Substitutions in a nanobody against a putative addiction module antidote protein

The target is a bacterial putative addiction module antidote protein.

Target sequence: MELKEFDIADYLDSPEVIAEYLSQILEDGDPAELVDALGDVARATGMSHIAELTGLGRESLYKTFKEGTQPRFDTVVKVLKAAGLQLTIVPARHARASGGSSQGLG

Starting nanobody (VHH) binder, numbered sequentially along the chain: EVQLVESGGGLVQPGRSLTLSCAASGFTSSSGAMGWYRQAPGKQRELVAAIKHKFIYYADSVKGRFTISRDNAKNSIYLQMNSLRPEDTALYYCARLDYGSGDLYDVWGQGTQVTVSS

Predicted complex (target, then binder):
């Protein structure tokens, strides 16, 4: 049996799981972590499908989500839509410190 | 130029604890997945635990006993192994994986031996 490498995209198998993954990063992660995580979501969703929606080539997509890049916001929105998500803005009604919640995907 | 160095292995009695450390150097990226694999004598190497961003994975055989953690300031990951059993005896490898267009595909350390024996 060959060595199986860990790829988080294999665990991002529903919009609910993807939303939790991204929300945990948005809670207290830096922007570079979000960019990398969007790459994971693109791979889980299908790079060919994302390429069609964004108008970017597959190689350009890998570069777009490489750590240290700044993807265009419309590209971010297209990836989220392809993954079955939409952005929603909620007020910070109870903005007390949560102690760095760390619920894993499971 | 990219290196992973494991440490913290040893001989322990069942029920005891060990902490493995893995120091990374030469990395140009901090976002990749890192993990611990192990290979027992006569068996295939298996994934024990992995961490990427806030996501953590554990193999069923170690869930509840082992804890993976990451310290980005020290460019290191750790494996806290509690309630060790003889079946945890293995050579433990630290690994970094970079999927996509990165320059790194598979980086492994040399391994650190853990032996659990009465």
């Amino acid at each position: 049996m060959e060595l199986k490498e860990f790829d988080i995209a294999d665990y991002l198998d529903s919009p609910e799981v993807i939303a939790e993954y991204l929300s945990q990063i948005l809670e207290d992660g830096d922007p570079a972590e979000l960019v990398d995580a969007l790459g994971d979501v693109a791979r889980a969703t299908g790079m060919s499908h994302i390429a069609e929606l964004t108008g970017l080539g597959r190689e350009s997509l890998y570069k777009t989500f490489k750590e240290g890049t700044q993807p265009r916001f419309d590209t971010v929105v297209k990836v989220l839509k392809a993954a079955g998500l939409q952005l929603t803005i909620v007020p910070a009604r109870h903005a007390r410190a949560s102690g760095g919640s760390s619920q894993g995907l499971g | 130029e990219v290196q992973l160095v494991e440490s913290g292995g040893g001989l322990v009695q069942p029920g005891r604890s060990l902490t493995l450390s893995c120091a990374a150097s030469g990395f140009t990226s901090s976002s990749g997945a890192m993990g611990w694999y192990r290979q027992a004598p006569g068996k295939q190497r298996e994934l024990v635990a992995a961490i990427k961003h806030k996501f953590i994975y554990y193999a069923d055989s170690v869930k509840g006993r082992f804890t993976i953690s990451r310290d980005n300031a020290k460019n290191s990951i750790y494996l806290q192994m509690n309630s060790l059993r003889p079946e945890d005896t293995a050579l433990y490898y630290c690994a970094r994986l970079d999927y996509g267009s990165g320059d790194l595909y598979d980086v492994w350390g040399q391994g650190t031996q853990v032996t659990v024996s009465s």

All structures and binding outcomes here are predictions from a modeled interface, not measurements.

1. The first variant changes Ala33 to Phe in the binder's CDR1, where the alanine's methyl group rests against target Phe6. Predicted binding is weaker, and the starting design remains the parent sequence. The variant cannot be placed on the target with confidence, so its contacts are unknown. A plausible reason for the loss is that the space beside Phe6 has no room for a second ring.

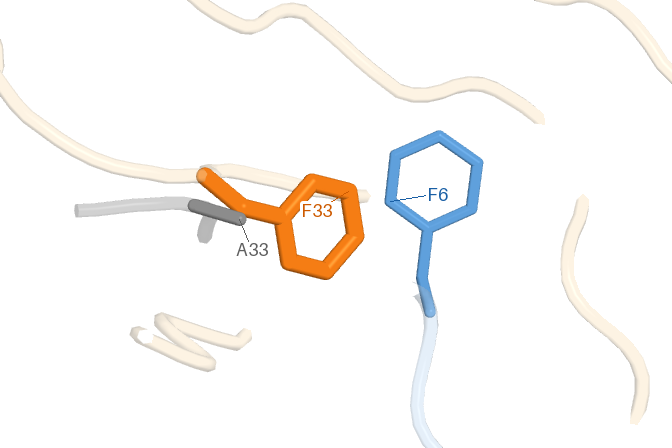
Binder Ala33 to Phe is shown beside target Phe6, with the old side chain gray, the new one orange and the target blue. In every panel, a dashed line is a polar contact in that particular model; the description keeps to bonds found in a majority of the models.

2. In CDR2, His53 to Asn replaces a ring that touches target Tyr21, Ile25, Glu33 and Asp36 and forms a hydrogen bond to Asp36. The variant is a poorer predicted binder and is set aside. No reliable model of the complex emerges. Asparagine can also form hydrogen bonds, but its smaller amide probably covers this helical surface less well than the imidazole.

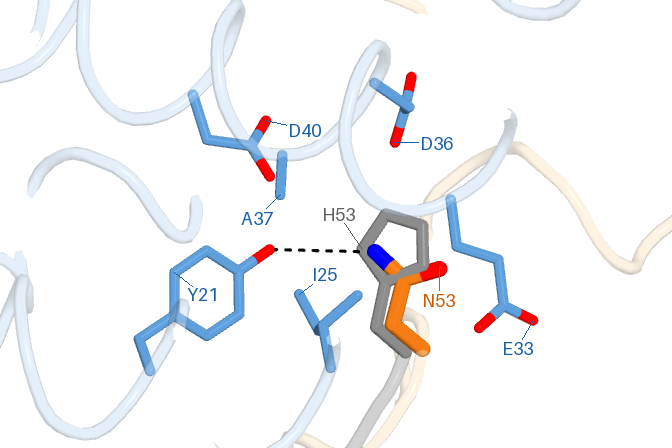
Binder His53 to Asn is shown among target Tyr21, Ile25, Glu33 and Asp36.

3. This variant combines Tyr57 to His in CDR2 with Asp106 to Thr in CDR3. The tyrosine contacts target Phe6 and Tyr11, while the aspartate lies against target Glu5, which is also negatively charged. Predicted binding is improved, and both substitutions enter the parent sequence. The binder shifts, with His57 keeping only the Tyr11 contact. Thr106 touches Glu5 and Phe6, and hydrogen bonds to Glu5 and the Phe6 backbone. Exchanging charge repulsion for hydrogen bonds is a likely benefit, although neither substitution is tested alone.

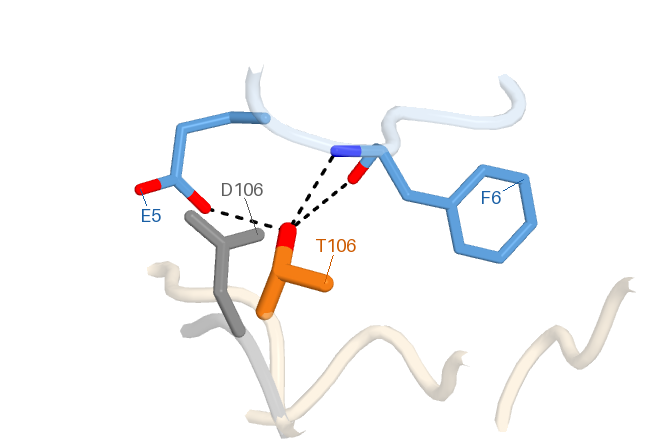
Binder Asp106 to Thr is shown near target Glu5 and Phe6, with the old binder laid onto the new pose.

4. Ser31 to Asp in CDR1 is paired with His57 to Met in CDR2. In the parent sequence, the serine hydrogen bonds to target Glu67 and the histidine touches target Tyr11. Predicted binding is much weaker, so neither is kept. The modeled placement is too uncertain to show new contacts. An aspartate near Glu67 would be expected to repel it, but the methionine may share the blame.

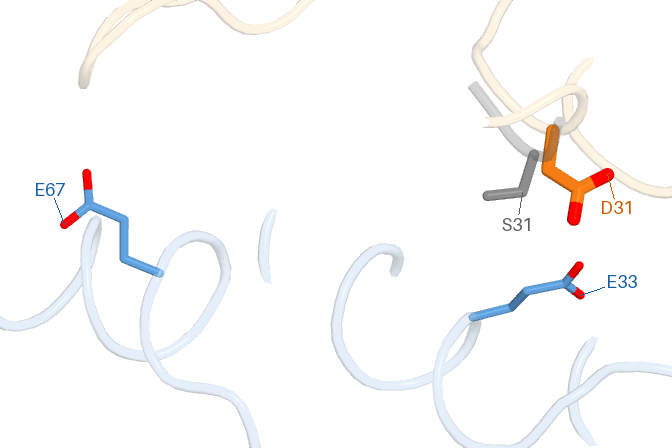
Binder Ser31 to Asp is shown with target Glu33 and Glu67.

5. Two CDR2 substitutions come together, Lys52 to Phe and His57 to Leu. The lysine forms salt bridges with target Asp36 and Asp40 and lies against target Ile8 and Tyr21; the histidine contacts target Tyr11. The result is a far poorer predicted binder, and the parent sequence stands. There is no dependable structure to inspect. Phenylalanine cannot pair with the two aspartates, a likely cost that this variant cannot separate from the effect of the leucine.

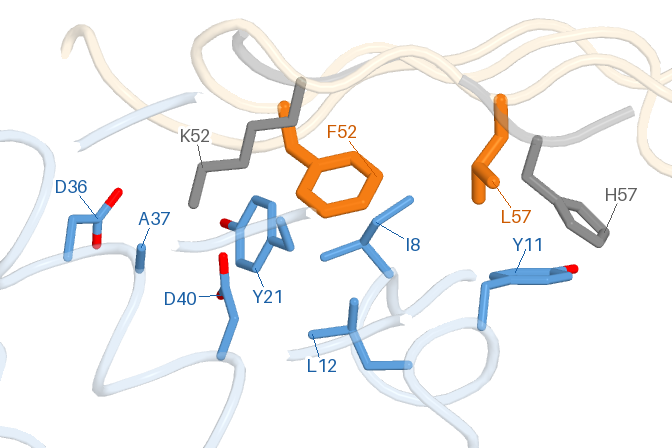
Binder Lys52 to Phe and His57 to Leu are shown with target Ile8, Tyr11, Tyr21, Asp36 and Asp40.

6. Lys52 to Tyr is made alone, at the CDR2 position that bridges target Asp36 and Asp40 and touches target Ile8 and Tyr21. Predicted binding is greatly reduced, and the lysine stays. Although the variant finds no convincing fit, the loss can now be assigned to one position. Tyrosine offers a hydroxyl and a broad ring, which suggests that neither makes up for a flexible, positively charged side chain.

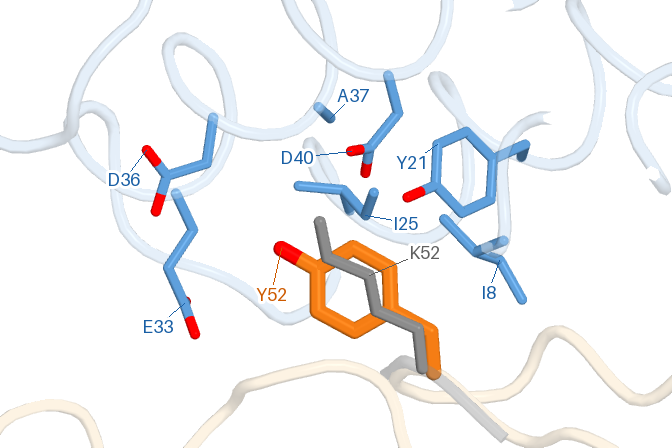
Binder Lys52 to Tyr is shown among target Ile8, Tyr21, Asp36 and Asp40.

7. In CDR3, Ala95 to Gly accompanies Leu97 to Tyr. Both original residues touch target Phe6, and the leucine also reaches target Asp7. Predicted binding is essentially unchanged, and the parent sequence is retained. In a shifted pose, Gly95 makes no lasting contact, while Tyr97 lies against target Glu5 and Phe6. Binder Tyr37 trades its packing against Phe6 for a hydrogen bond to that residue's backbone. The gains and losses may roughly cancel.

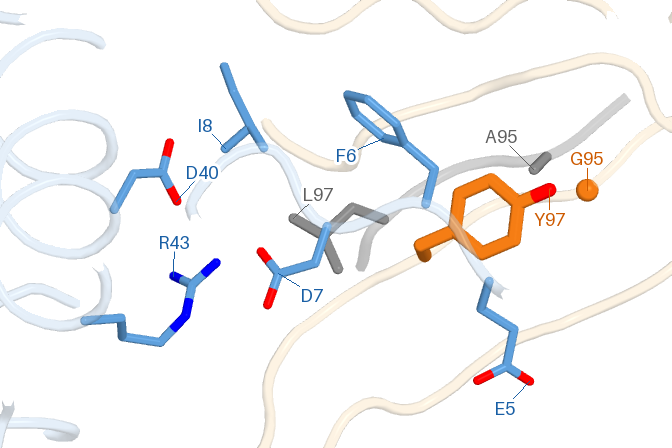
Binder Leu97 to Tyr and Ala95 to Gly are shown near target Glu5, Phe6 and Asp7.

8. Gly102 to Pro alters a CDR3 residue that only grazes target Tyr62 and Lys66. The variant is about as good a predicted binder as the parent sequence and is not carried forward. Pro102 settles against Tyr62, and the binder moves, gaining CDR1 hydrogen bonds to target Glu67 but losing some packing against target Phe6, Ile8 and Tyr11. The loop appears to tolerate a more rigid residue without net benefit.

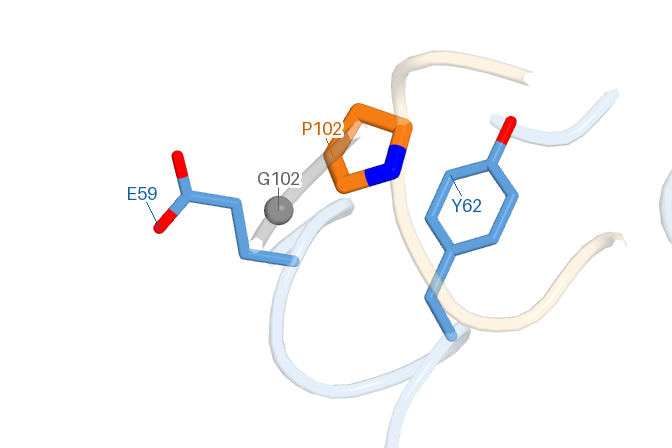
Binder Gly102 to Pro is shown with target Glu59 and Tyr62, with the old binder laid onto the new pose.

9. Lys52 to Trp in CDR2 is combined with Ala95 to Tyr in CDR3. The lysine pairs with target Asp36 and Asp40, and the alanine touches target Phe6. Predicted binding is far weaker, and both are dropped. The model gives no trustworthy arrangement of the two chains. Loss of the salt bridges would fit the other aromatic substitutions at position 52, though the tyrosine may also crowd Phe6.

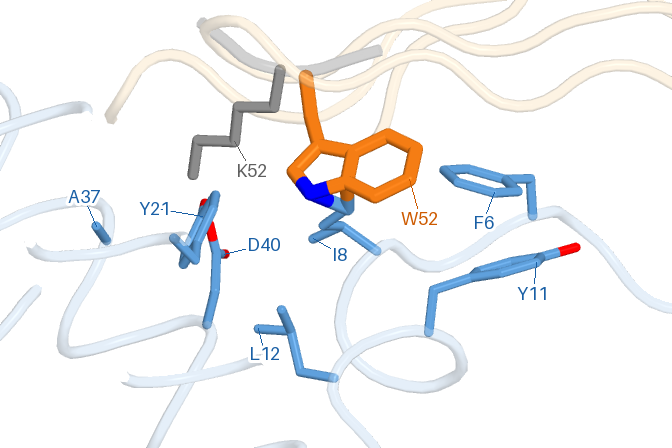
Binder Lys52 to Trp is shown among target Phe6, Ile8, Tyr21 and Asp40.

10. His57 to Gln changes the CDR2 residue that rests on target Tyr11. Predicted binding is reduced, so histidine is retained. Gln57 still touches Tyr11, and binder Ser31 gains a hydrogen bond to target Asp36, so the contacts alone do not explain the decline. A flat ring may simply fit against the tyrosine better than a flexible amide does.

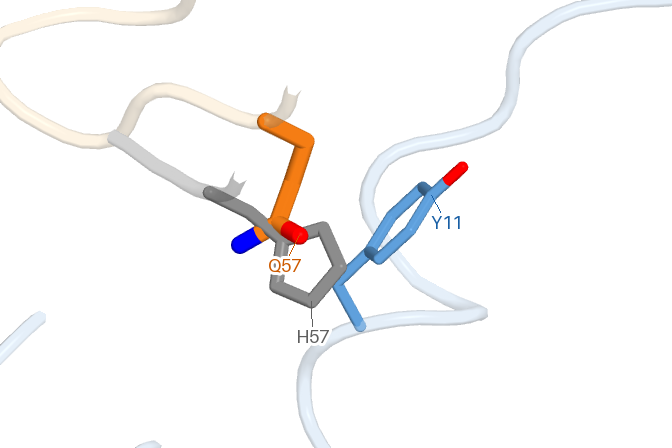
Binder His57 to Gln is shown beside target Tyr11.

11. Ser30 to Ile is made in CDR1, at a position with no consistent target contact in the parent sequence. Predicted binding is stronger, and this variant becomes the parent sequence. Ile30 has no stable contact either, but the pose shifts. In the binder framework, Tyr37 now hydrogen bonds to the backbone of target Phe6, and Leu47 moves from target Tyr11 to Phe6. The benefit may be indirect, as the contacts give no clear explanation.

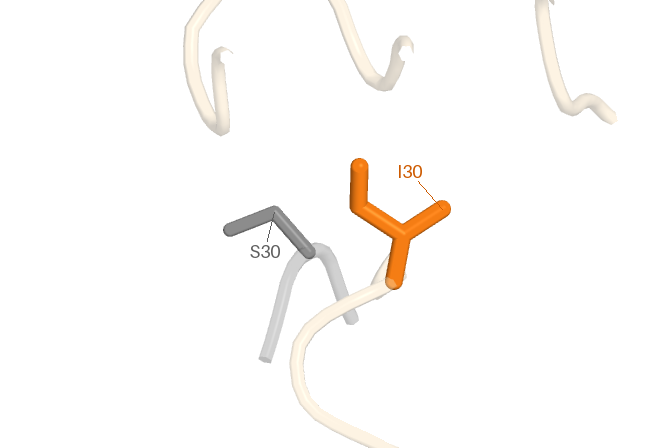
Binder Ser30 to Ile is shown, with no target residue close enough to be drawn.

12. His53 to Pro replaces a CDR2 side chain that now contacts target Tyr21, Ile25, Glu33, Asp36 and Ala37, with hydrogen bonds to both acidic residues. This is a much poorer predicted binder and is discarded. The binder shifts, and Pro53 touches only Glu33. Proline cannot donate hydrogen bonds and may distort the loop. Together with the asparagine variant, this suggests that the site favors histidine's combination of ring packing and polar contacts.

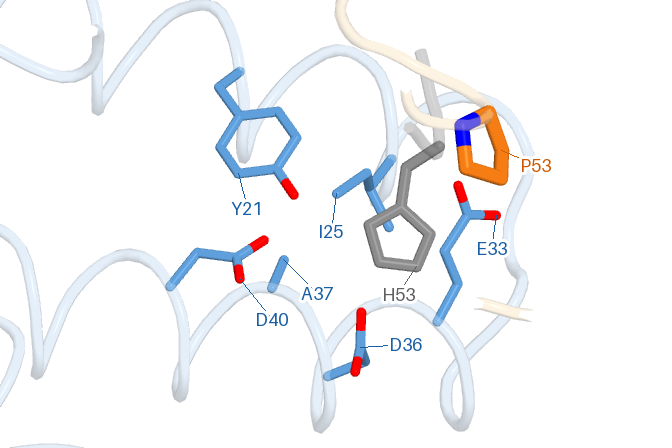
Binder His53 to Pro is shown among target Tyr21, Ile25, Glu33, Asp36 and Ala37.

13. Phe55 to Met in CDR2 comes with Tyr99 to Lys in CDR3. The phenylalanine sits among target Phe6, Ile8, Tyr11 and Tyr21, and the tyrosine lies against target Asp7 and Arg43. Predicted binding is sharply reduced, leaving the parent sequence in place. In the altered pose, Met55 touches target Ile8, Leu12 and Tyr21 but misses Phe6 and Tyr11. Lys99 forms salt bridges with target Asp36 and Asp40, yet comes close to the positive Arg43. Lost aromatic packing, charge repulsion or both could outweigh the new bridges.

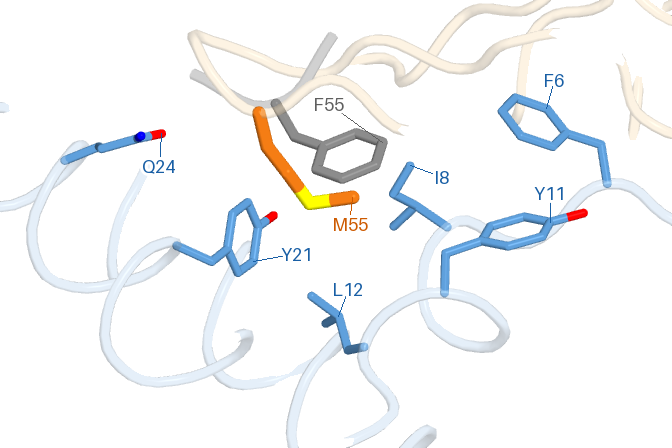
Binder Phe55 to Met is shown with target Phe6, Ile8, Tyr11, Leu12 and Tyr21.

14. Phe55 to Val is a single substitution of the same CDR2 ring, which contacts target Phe6, Ile8, Tyr11 and Tyr21. With valine, predicted binding is much weaker, and phenylalanine stays. Val55 retains only Ile8 and Tyr21. Binder His57 picks up contacts with Phe6 and Tyr11, while binder His53 loses packing against target Asp36 and Ala37. Hydrophobic character alone seems insufficient, probably because valine is too short to span this cluster.

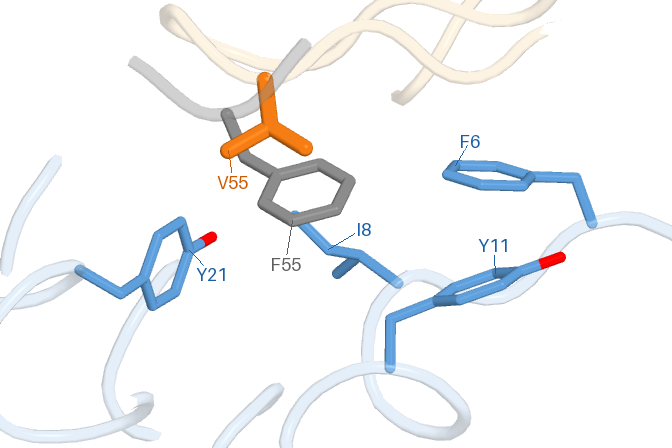
Binder Phe55 to Val is shown among target Phe6, Ile8, Tyr11 and Tyr21.

15. Tyr105 to Glu places a negative charge at a CDR3 position that makes no persistent contact with the target. The variant is a better predicted binder and becomes the parent sequence. Glu105 also lacks a regular partner, and the contact gained is elsewhere, between binder Ile30 and target Asp36. A subtle change in how the loops sit is possible, but the contacts do not establish a cause.

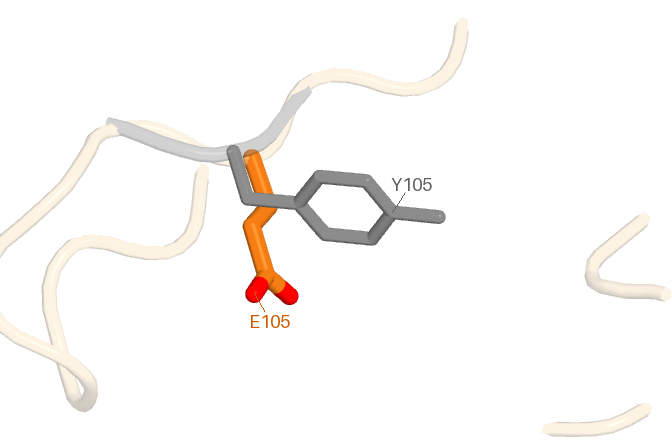
Binder Tyr105 to Glu is shown, with no target residue near enough to appear.

16. Lys54 to Leu in CDR2 is paired with Gly100 to Met in CDR3. The lysine lies along target Gln24 and Ile25 and forms a salt bridge with target Asp28; the glycine just brushes target Tyr62. Predicted binding is greatly reduced, and neither substitution is adopted. The pose changes, Leu54 keeps only Gln24, and Met100 finds no steady partner. The missing salt bridge is a likely cost, although replacing a flexible glycine may also matter.

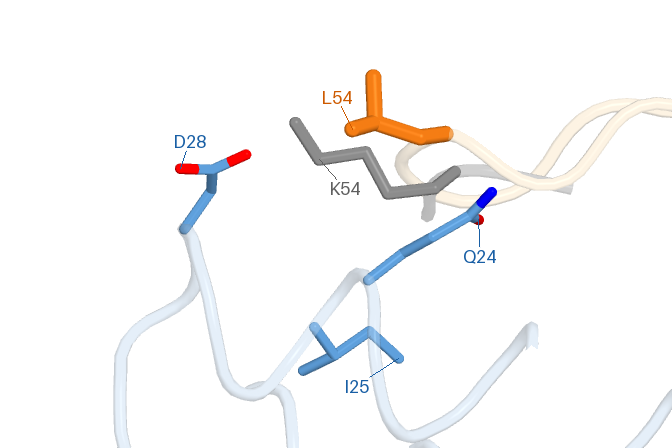
Binder Lys54 to Leu is shown with target Gln24, Ile25 and Asp28.

The best design overall is variant 15, which carries Ser30 to Ile, Tyr57 to His, Tyr105 to Glu and Asp106 to Thr. Its predicted binding is much stronger than that of the starting design, and its interface is modeled with moderate confidence.

Final sequence: EVQLVESGGGLVQPGRSLTLSCAASGFTSISGAMGWYRQAPGKQRELVAAIKHKFIHYADSVKGRFTISRDNAKNSIYLQMNSLRPEDTALYYCARLDYGSGDLETVWGQGTQVTVSS

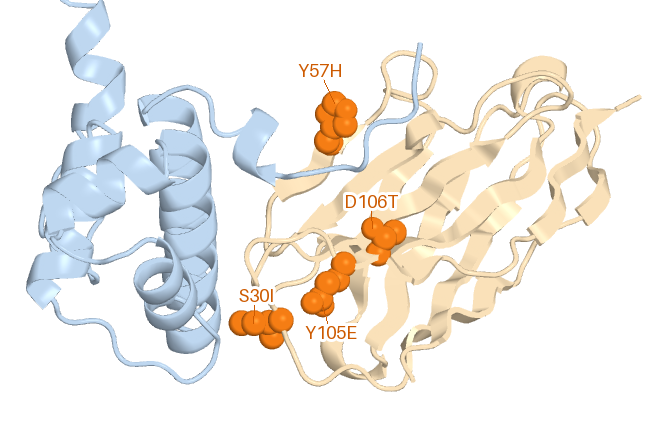
The whole final complex is shown with the target pale blue, the binder pale orange and the side chains that differ from the start as orange spheres.

For this target, the predictions favor an interface built around the binder's CDR2. Lys52 supplies a positive charge for target Asp36 and Asp40, and Lys54 does the same for target Asp28, though the evidence at position 54 comes from a paired substitution. Position 53 favors histidine, which lies against target Tyr21 and Ile25 while hydrogen bonding to target Glu33 and Asp36. Position 55 favors an aromatic ring large enough to span target Phe6, Ile8, Tyr11 and Tyr21. At position 57, histidine suits target Tyr11 better than glutamine does.

Around this core, the predictions favor a small residue at binder position 33 beside target Phe6, and possibly a neutral residue at 106 near target Glu5. Binder Ile30 and Glu105 each help for less certain reasons, although in the final model Ile30 touches target Ala32, Glu33, Asp36 and Glu67. The changes to avoid are aromatic replacements for binder Lys52, smaller side chains at 53 or 55, added bulk at 33 and, more tentatively, acidic residues directly facing target Glu5 or Glu67.